Target: the cell fate regulator YlbF (YheA/YmcA/DUF963 family) from Clostridiaceae, possibly one domain of the full protein.

Target sequence: MKYIDIANELGREMSNSKEYIRLCEAEKNFKRDKEASELISKFKEKQKKLNLASQSNENINIIGNRAELSKLFTEIEENDIISELNTALKEFLIIKEKIYNEIEAYIKIKDEILSFNNNCGCSKGCGGCKK

Starting binder, a nanobody numbered sequentially along the chain: QVQLQESGGGLVQAGGSLRLSCTASGRTSNLLSYGWFRQAPGKEREFVATVSISFGFTDYADSVKGRFTISRDNAKNTVYLQMNSLKPEDTAVYYCAAALGFIVSRRDDYDYWGQGTQVTVSS

Computed backbone of the complex, before any changes:
Amino acid sequence: MKYIDIANELGREMSNSKEYIRLCEAEKNFKRDKEASELISKFKEKQKKLNLASQSNENINIIGNRAELSKLFTEIEENDIISELNTALKEFLIIKEKIYNEIEAYIKIKDEILSFNNNCGCSKGCGGCKK
Amino acid sequence: QVQLQESGGGLVQAGGSLRLSCTASGRTSNLLSYGWFRQAPGKEREFVATVSISFGFTDYADSVKGRFTISRDNAKNTVYLQMNSLKPEDTAVYYCAAALGFIVSRRDDYDYWGQGTQVTVSS
């Protein structure tokens, strides 16, 4: 179908964009940088511990863990590898949103149809309504 | 297109509470952070609170810590700002913002903005 061929062409152009290439390089650099990866892992571990402690009666460590989480988040914000990944991702997502908005301007589906899920449940995970 | 719509503003006496809501519509799956900002007449827009979806981390301006709580309901694409112990200095237009990035600590990192809702705190 003609519009499937056009979609393939669009995908190739997007994958060759400077924004996508920058994102790929930023992702590669992040995976290779042990300091950046360890910062993210340490933050996730501390956040998980804090979430579990908030579900239990362990109150003594909560204040210290919140202060440590804030310090780790500041270190993440200031890390050049992580910051570049965040920036590259954001710039590519802006392009992607612009493209999708152009497409959606021509193919509108009414909100009442999208909210119709009493008999089919097709809003997600449905694999299509059985018709 | 992403659209943000605030609600829940109004008039409240000092010491009172309000809960603001911000509902995101459109292609929201790439929104990784939400924030609340406010602008009083004749003043610059200032940061109030943020929540990162990726980390679950929340942060607050010093002027609202302990009084305001940001939270979210992913099922409804809705972010809330619970405002307790309100002061006349909290009077402002409150704006919801959303970002495509997973780290947002500055105002210019937010990509989408709501129209604002007025909060007025009387003495």

Structures and outcomes alike are computed, not measured: each change in binding reflects how a structure prediction model rated that variant's interface.

## Round 1: G101F and D109E

Two edits in the binder's CDR3 were made together: G to F at position 101 and D to E at position 109. The pair is expected to reduce affinity severely, so the starting design remained the running best. G101 had sat lightly against the target's N86 and K90, while the backbone of D109 hydrogen-bonded to K90. With both edits, the model no longer placed the binder with confidence, so there are no new contacts to read. Both new side chains are larger, which may have crowded the loop, but the round cannot say which one mattered.

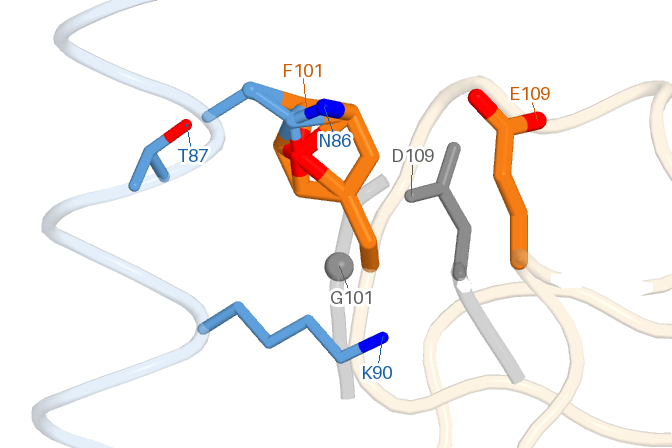
G101F and D109E near target residues N86, T87 and K90, with the old side chains in gray, the new ones in orange and the target in blue. These views use one predicted model apiece and draw its polar contacts as dashes; the description keeps to bonds found in a majority of the models.

## Round 2: I103P

The edit was I to P at position 103, also in CDR3. A severe loss of affinity is expected, and the edit was dropped. I103 had packed against the target's E77 and N86, and its backbone had hydrogen-bonded to N86. The proline variant gave no dependable placement. Proline's ring stiffens the backbone, which may have kept the loop from settling into this site.

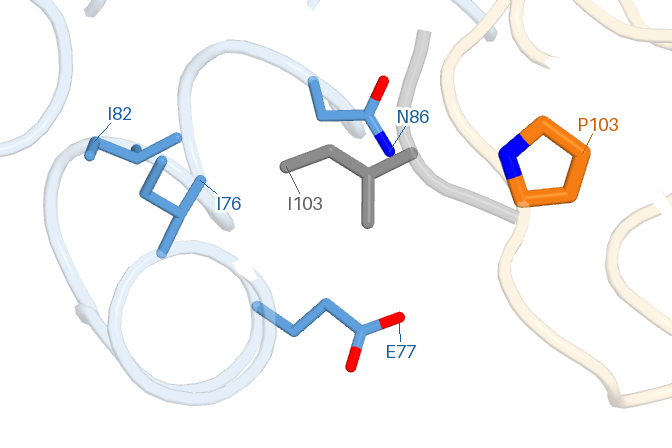
I103P, laid onto the earlier design's pose, with target residues I76, E77, I82 and N86.

## Round 3: R27T

In CDR1, the edit was R to T at position 27. Affinity is expected to stay about the same, and the running best was kept. R27 had formed salt bridges with the target's E97 and E104, packed on its Y100 and hydrogen-bonded to N101. T27 made only slight contact with Y100 and N101. Elsewhere, the binder's Y112 gained a hydrogen bond to E97, which may have made up part of what the arginine gave.

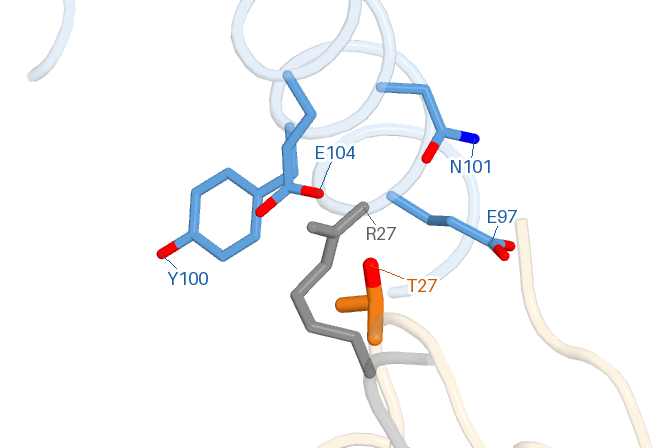
R27T near target residues E97, Y100, N101 and E104.

## Round 4: G56D

The next edit was G to D at position 56, in CDR2. It is expected to enhance affinity plainly, and it was carried forward. G56 had no lasting contact with the target, whereas D56 hydrogen-bonded to Q47. That bond comes from the backbone, not from the new acidic side chain. The aspartate may therefore have helped indirectly, by favoring a loop shape that glycine's flexibility left loose.

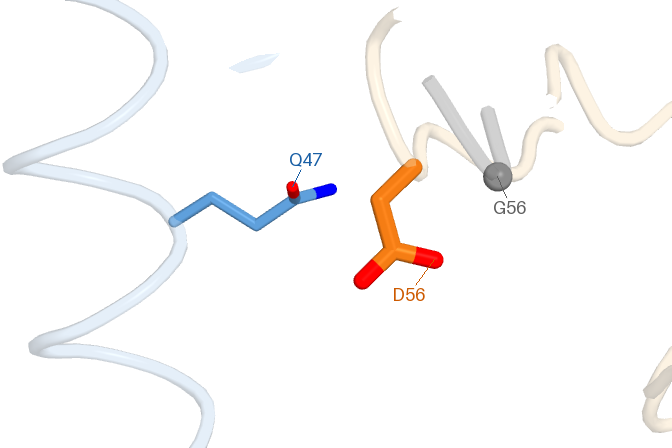
G56D near target residue Q47.

## Round 5: I103L

Position 103 came up again, this time as I to L. The edit is expected to enhance affinity, a plain gain, and it joined the running best. L103 kept everything the isoleucine had: packing on E77 and N86, and the backbone hydrogen bond to N86. The one listed gain was next door, where the binder's V104 now packed on the target's F73. Leucine is as greasy as isoleucine but branches differently, which may have let the loop sit slightly better.

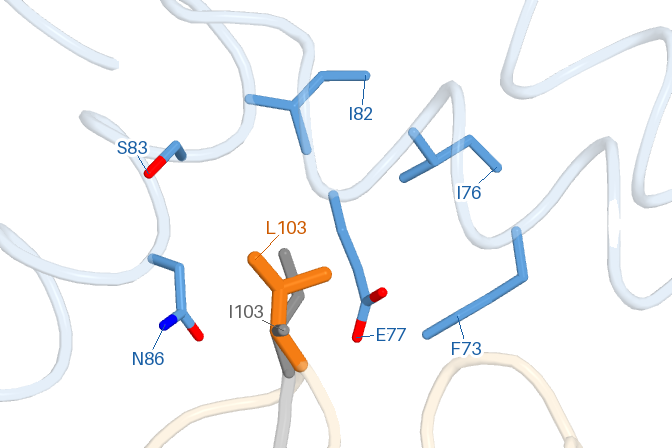
I103L near target residues F73, I76, E77, I82, S83 and N86.

## Round 6: N30D and F57Y

Two edits were combined: N to D at position 30 in CDR1, and F to Y at position 57 in CDR2. Together they are expected to enhance affinity plainly, and both were carried forward. D30 still packed on the target's L93 and added a salt bridge with K96, a natural match of opposite charges. Y57 held on to F43, L69 and F73 but lost its packing on S70. The new salt bridge is the clearest gain, though the two edits were not tested apart.

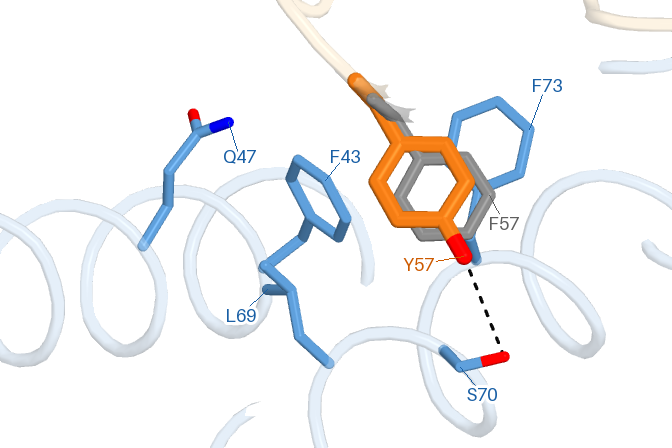
F57Y near target residues F43, Q47, L69, S70 and F73.

## Round 7: L32I

The edit was L to I at position 32 in CDR1. It is expected to reduce affinity plainly, and it was not kept. Before and after, this side chain only brushed the target's L89. Two contacts even appeared elsewhere: L103 packed on S83, and S105 hydrogen-bonded to E77. The contacts do not explain the loss.

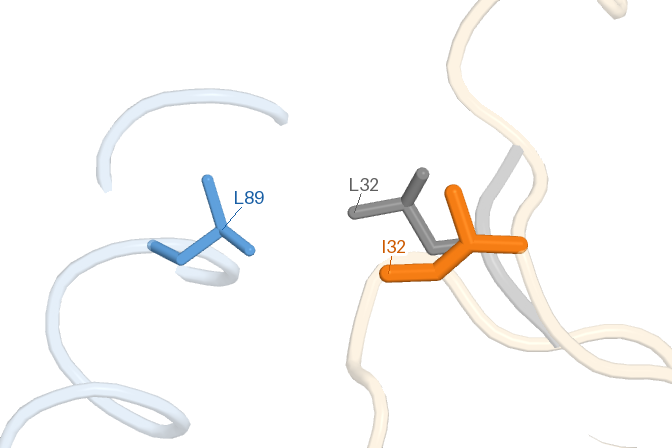
L32I near target residue L89.

## Round 8: Y57V

The edit was Y to V at position 57. It is expected to reduce affinity severely, so the tyrosine stayed. Y57 had packed on F43, L69 and F73; V57 reached only F43 and F73, and the whole binder shifted on the target. L32 gained packing on L89 and L93, and F55 on the target's F30. In exchange, F55 lost its packing on F43 and its backbone hydrogen bond to Q47, and Q1 lost its backbone bond to N101. Valine is probably too small to fill the space an aromatic ring had occupied.

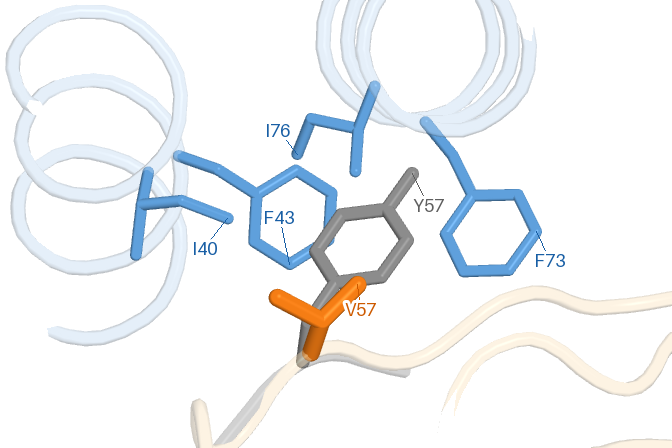
Y57V, with the old binder laid onto the new pose, near target residues I40, F43, F73 and I76.

## Round 9: L100N

In CDR3, the edit was L to N at position 100. Affinity is expected to be nearly unchanged, and the leucine was retained. L100 had packed on the target's L93 and I94, while N100 packed on K90 and L93. Elsewhere, V2 gained a backbone hydrogen bond to E97, and D111 packed on I94. These additions may have offset the loss of a greasy side chain.

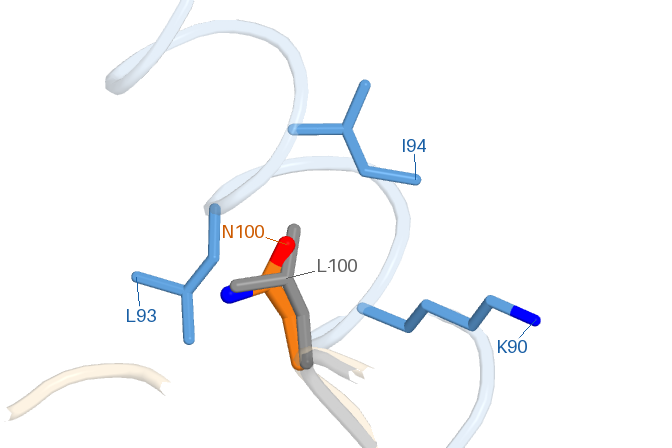
L100N near target residues K90, L93 and I94.

## Round 10: F55Y

The edit was F to Y at position 55 in CDR2. A severe drop in affinity is expected, and the phenylalanine was kept. F55 had packed on I40, F43, F73 and I76, with a backbone hydrogen bond to Q47. Y55 kept the first three but lost both I76 and the bond to Q47, and nearby Y57 no longer packed on L69. The only addition is a hydroxyl, and that polar group probably fits poorly in such a greasy pocket.

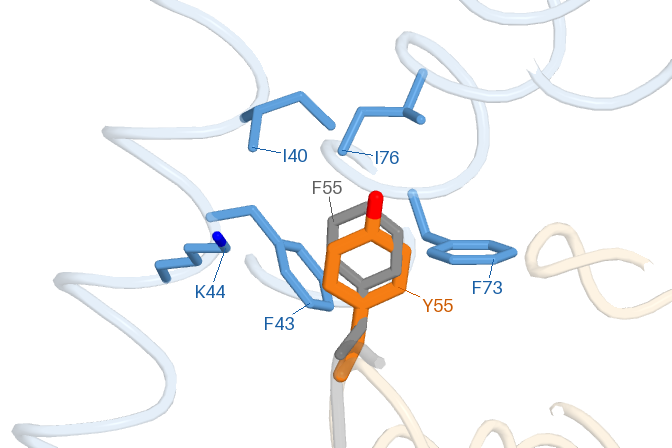
F55Y near target residues I40, F43, K44, F73 and I76.

## Round 11: L100Y

Position 100 was changed again, now from L to Y. This edit is expected to enhance affinity plainly, and it entered the running best. Y100 kept the leucine's packing on L93 and I94 and extended it to K90 and E97. Its larger, partly polar ring likely suits a patch where greasy and charged residues lie side by side.

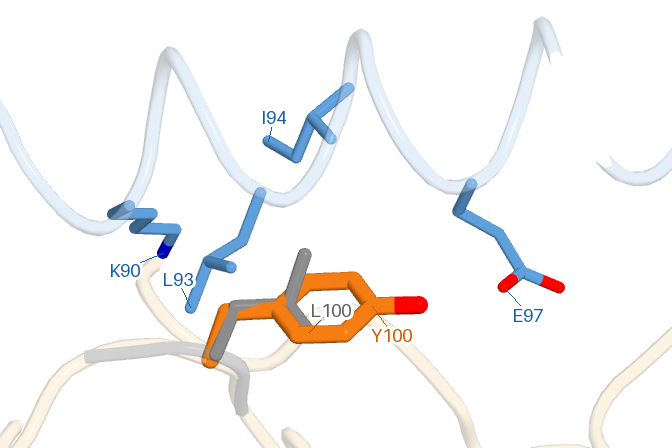
L100Y near target residues K90, L93, I94 and E97.

## Round 12: Y57F and Y100L

Two edits came together: Y to F at position 57 and Y to L at position 100. The pair is expected to reduce affinity plainly, and neither was kept. F57 held the same three residues as the tyrosine: F43, L69 and F73. L100 lost K90 and E97. Since Y100L simply undoes the previous round's edit, it could account for the loss alone, but a contribution from Y57F cannot be excluded.

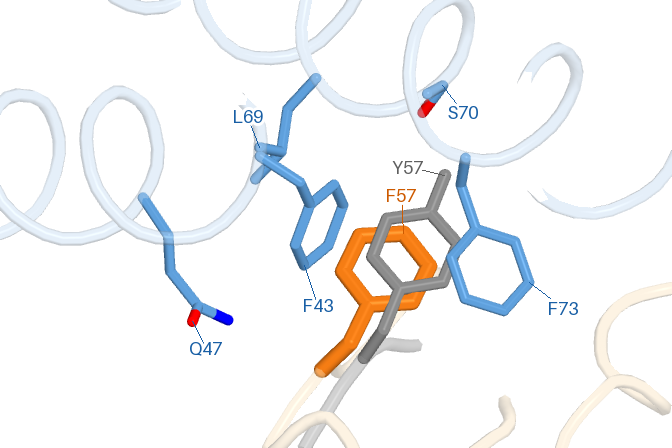
Y57F near target residues F43, Q47, L69, S70 and F73.

## Round 13: S105K

The edit was S to K at position 105 in CDR3. It is expected to reduce affinity plainly, and it was dropped. S105 had no lasting contact, whereas K105 packed on the target's F73, and L103 newly packed on F43 and F73. F55 gained K44 but lost F73, I76 and its backbone hydrogen bond to Q47. The long, charged lysine may have disturbed F55's place in the greasy pocket.

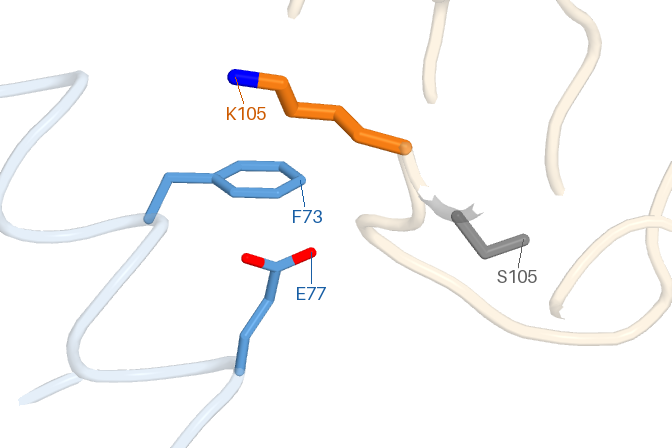
S105K near target residues F73 and E77.

## Round 14: D30N and Y57D

This round paired D to N at position 30 with Y to D at position 57. Together they are expected to reduce affinity severely, and the running best stood. N30 still packed on L93 but lost the salt bridge with K96. D57 kept only F73 of the tyrosine's three partners, and the backbone bond from D56 to Q47 disappeared. S54 gained a backbone bond to K44, and L103 packed on F73. A charged side chain is a poor match for F43, L69 and F73, though the two edits were not separated.

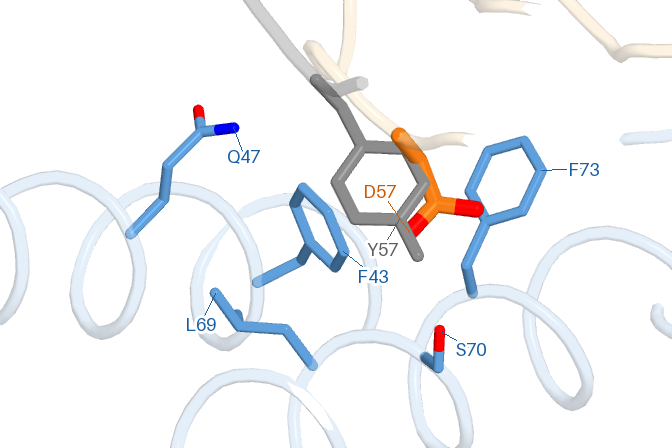
Y57D near target residues F43, Q47, L69, S70 and F73.

## Round 15: Y100L and F102L

Two CDR3 edits were made together: Y to L at position 100 and F to L at position 102. They are expected to reduce affinity severely, so both aromatics stayed. L100 again lost K90 and E97. L102 kept L85, N86, L89 and the backbone hydrogen bond to N86, but lost I82; Q1 also lost its backbone bond to N101. Y100L only reverses an earlier plain gain, so the larger drop here suggests that losing the ring at 102 also cost something.

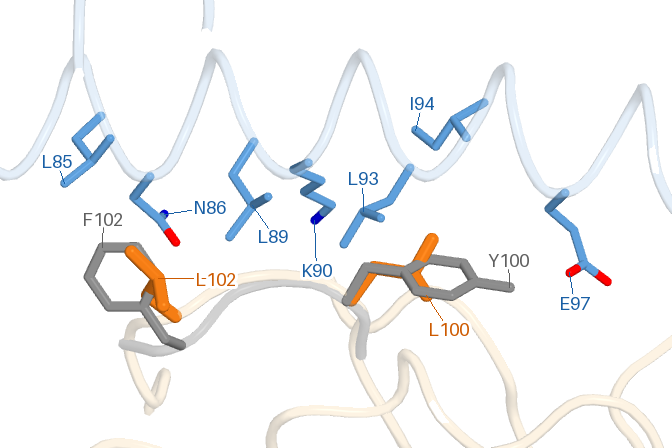
Y100L and F102L near target residues L85, N86, L89, K90, L93, I94 and E97.

## Round 16: Y100S

The edit was Y to S at position 100. It is expected to reduce affinity plainly, and the tyrosine was kept. S100 still packed on K90 and L93 but no longer reached I94 or E97. V2 gained a backbone hydrogen bond to E97, and D111 packed on I94, evidently without making up the difference. Serine is probably too small to cover this patch.

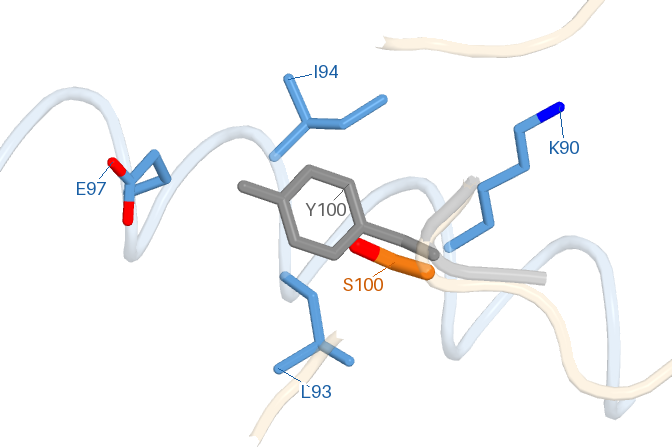
Y100S near target residues K90, L93, I94 and E97.

## Round 17: R27S and Y112S

The edits were R to S at position 27 and Y to S at position 112 in CDR3. The pair is expected to reduce affinity plainly, and neither was kept. S27 kept a hydrogen bond to E97 but lost both salt bridges, the packing on the target's Y100 and the bond to N101. Y112 had only grazed E97, and S112 lost even that, while V2 gained a backbone bond to E97. R27T alone had changed little, so the loss may depend on Y112S or on the combination.

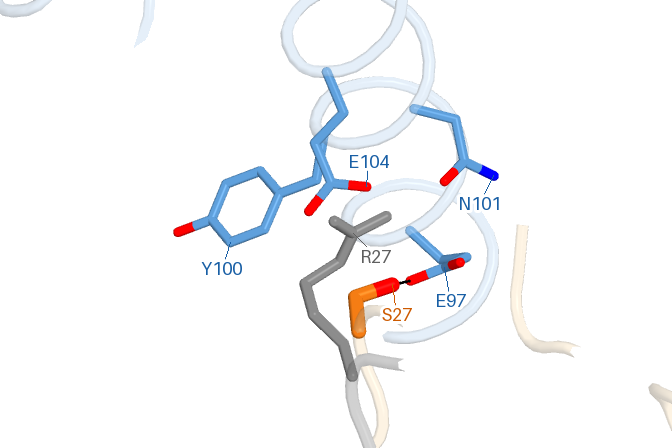
R27S near target residues E97, Y100, N101 and E104.

## The overall best and what this target wants

The overall best is the design from round 11, with N30D, G56D, F57Y, L100Y and I103L. It is expected to bind far more strongly than the starting design.

Final binder: QVQLQESGGGLVQAGGSLRLSCTASGRTSDLLSYGWFRQAPGKEREFVATVSISFDYTDYADSVKGRFTISRDNAKNTVYLQMNSLKPEDTAVYYCAAAYGFLVSRRDDYDYWGQGTQVTVSS

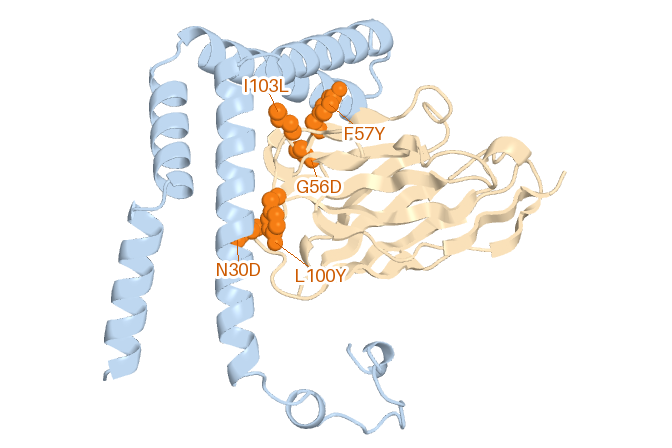
The whole final complex, with the target in pale blue, the binder in pale orange and the side chains that differ from the start as orange spheres.

The predictions favor a greasy, aromatic core with charged contacts around it. At position 55, keep phenylalanine against I40, F43, F73 and I76; even an added hydroxyl was costly. At 57, keep an aromatic ring: valine fared badly, as did aspartate alongside D30N. Tyrosine's edge over phenylalanine there was never isolated.

In CDR3, position 100 favors tyrosine, which spans K90, L93, I94 and E97; leucine and serine did less well. Phenylalanine at 102 appears valuable against I82, L85 and L89, though it was tested only together with Y100L. At 103, leucine was preferred to isoleucine, and proline should be avoided.

Around the edge, aspartate at 30 can pair with K96, although its benefit was not separated from that of F57Y. Aspartate at 56 helped through a backbone bond to Q47. R27 looks well placed beside E97 and E104, yet threonine did about as well in an earlier background, so its value remains uncertain. Avoid lysine at 105, and treat 32 with care, since even leucine to isoleucine carried a predicted cost that the contacts leave unexplained.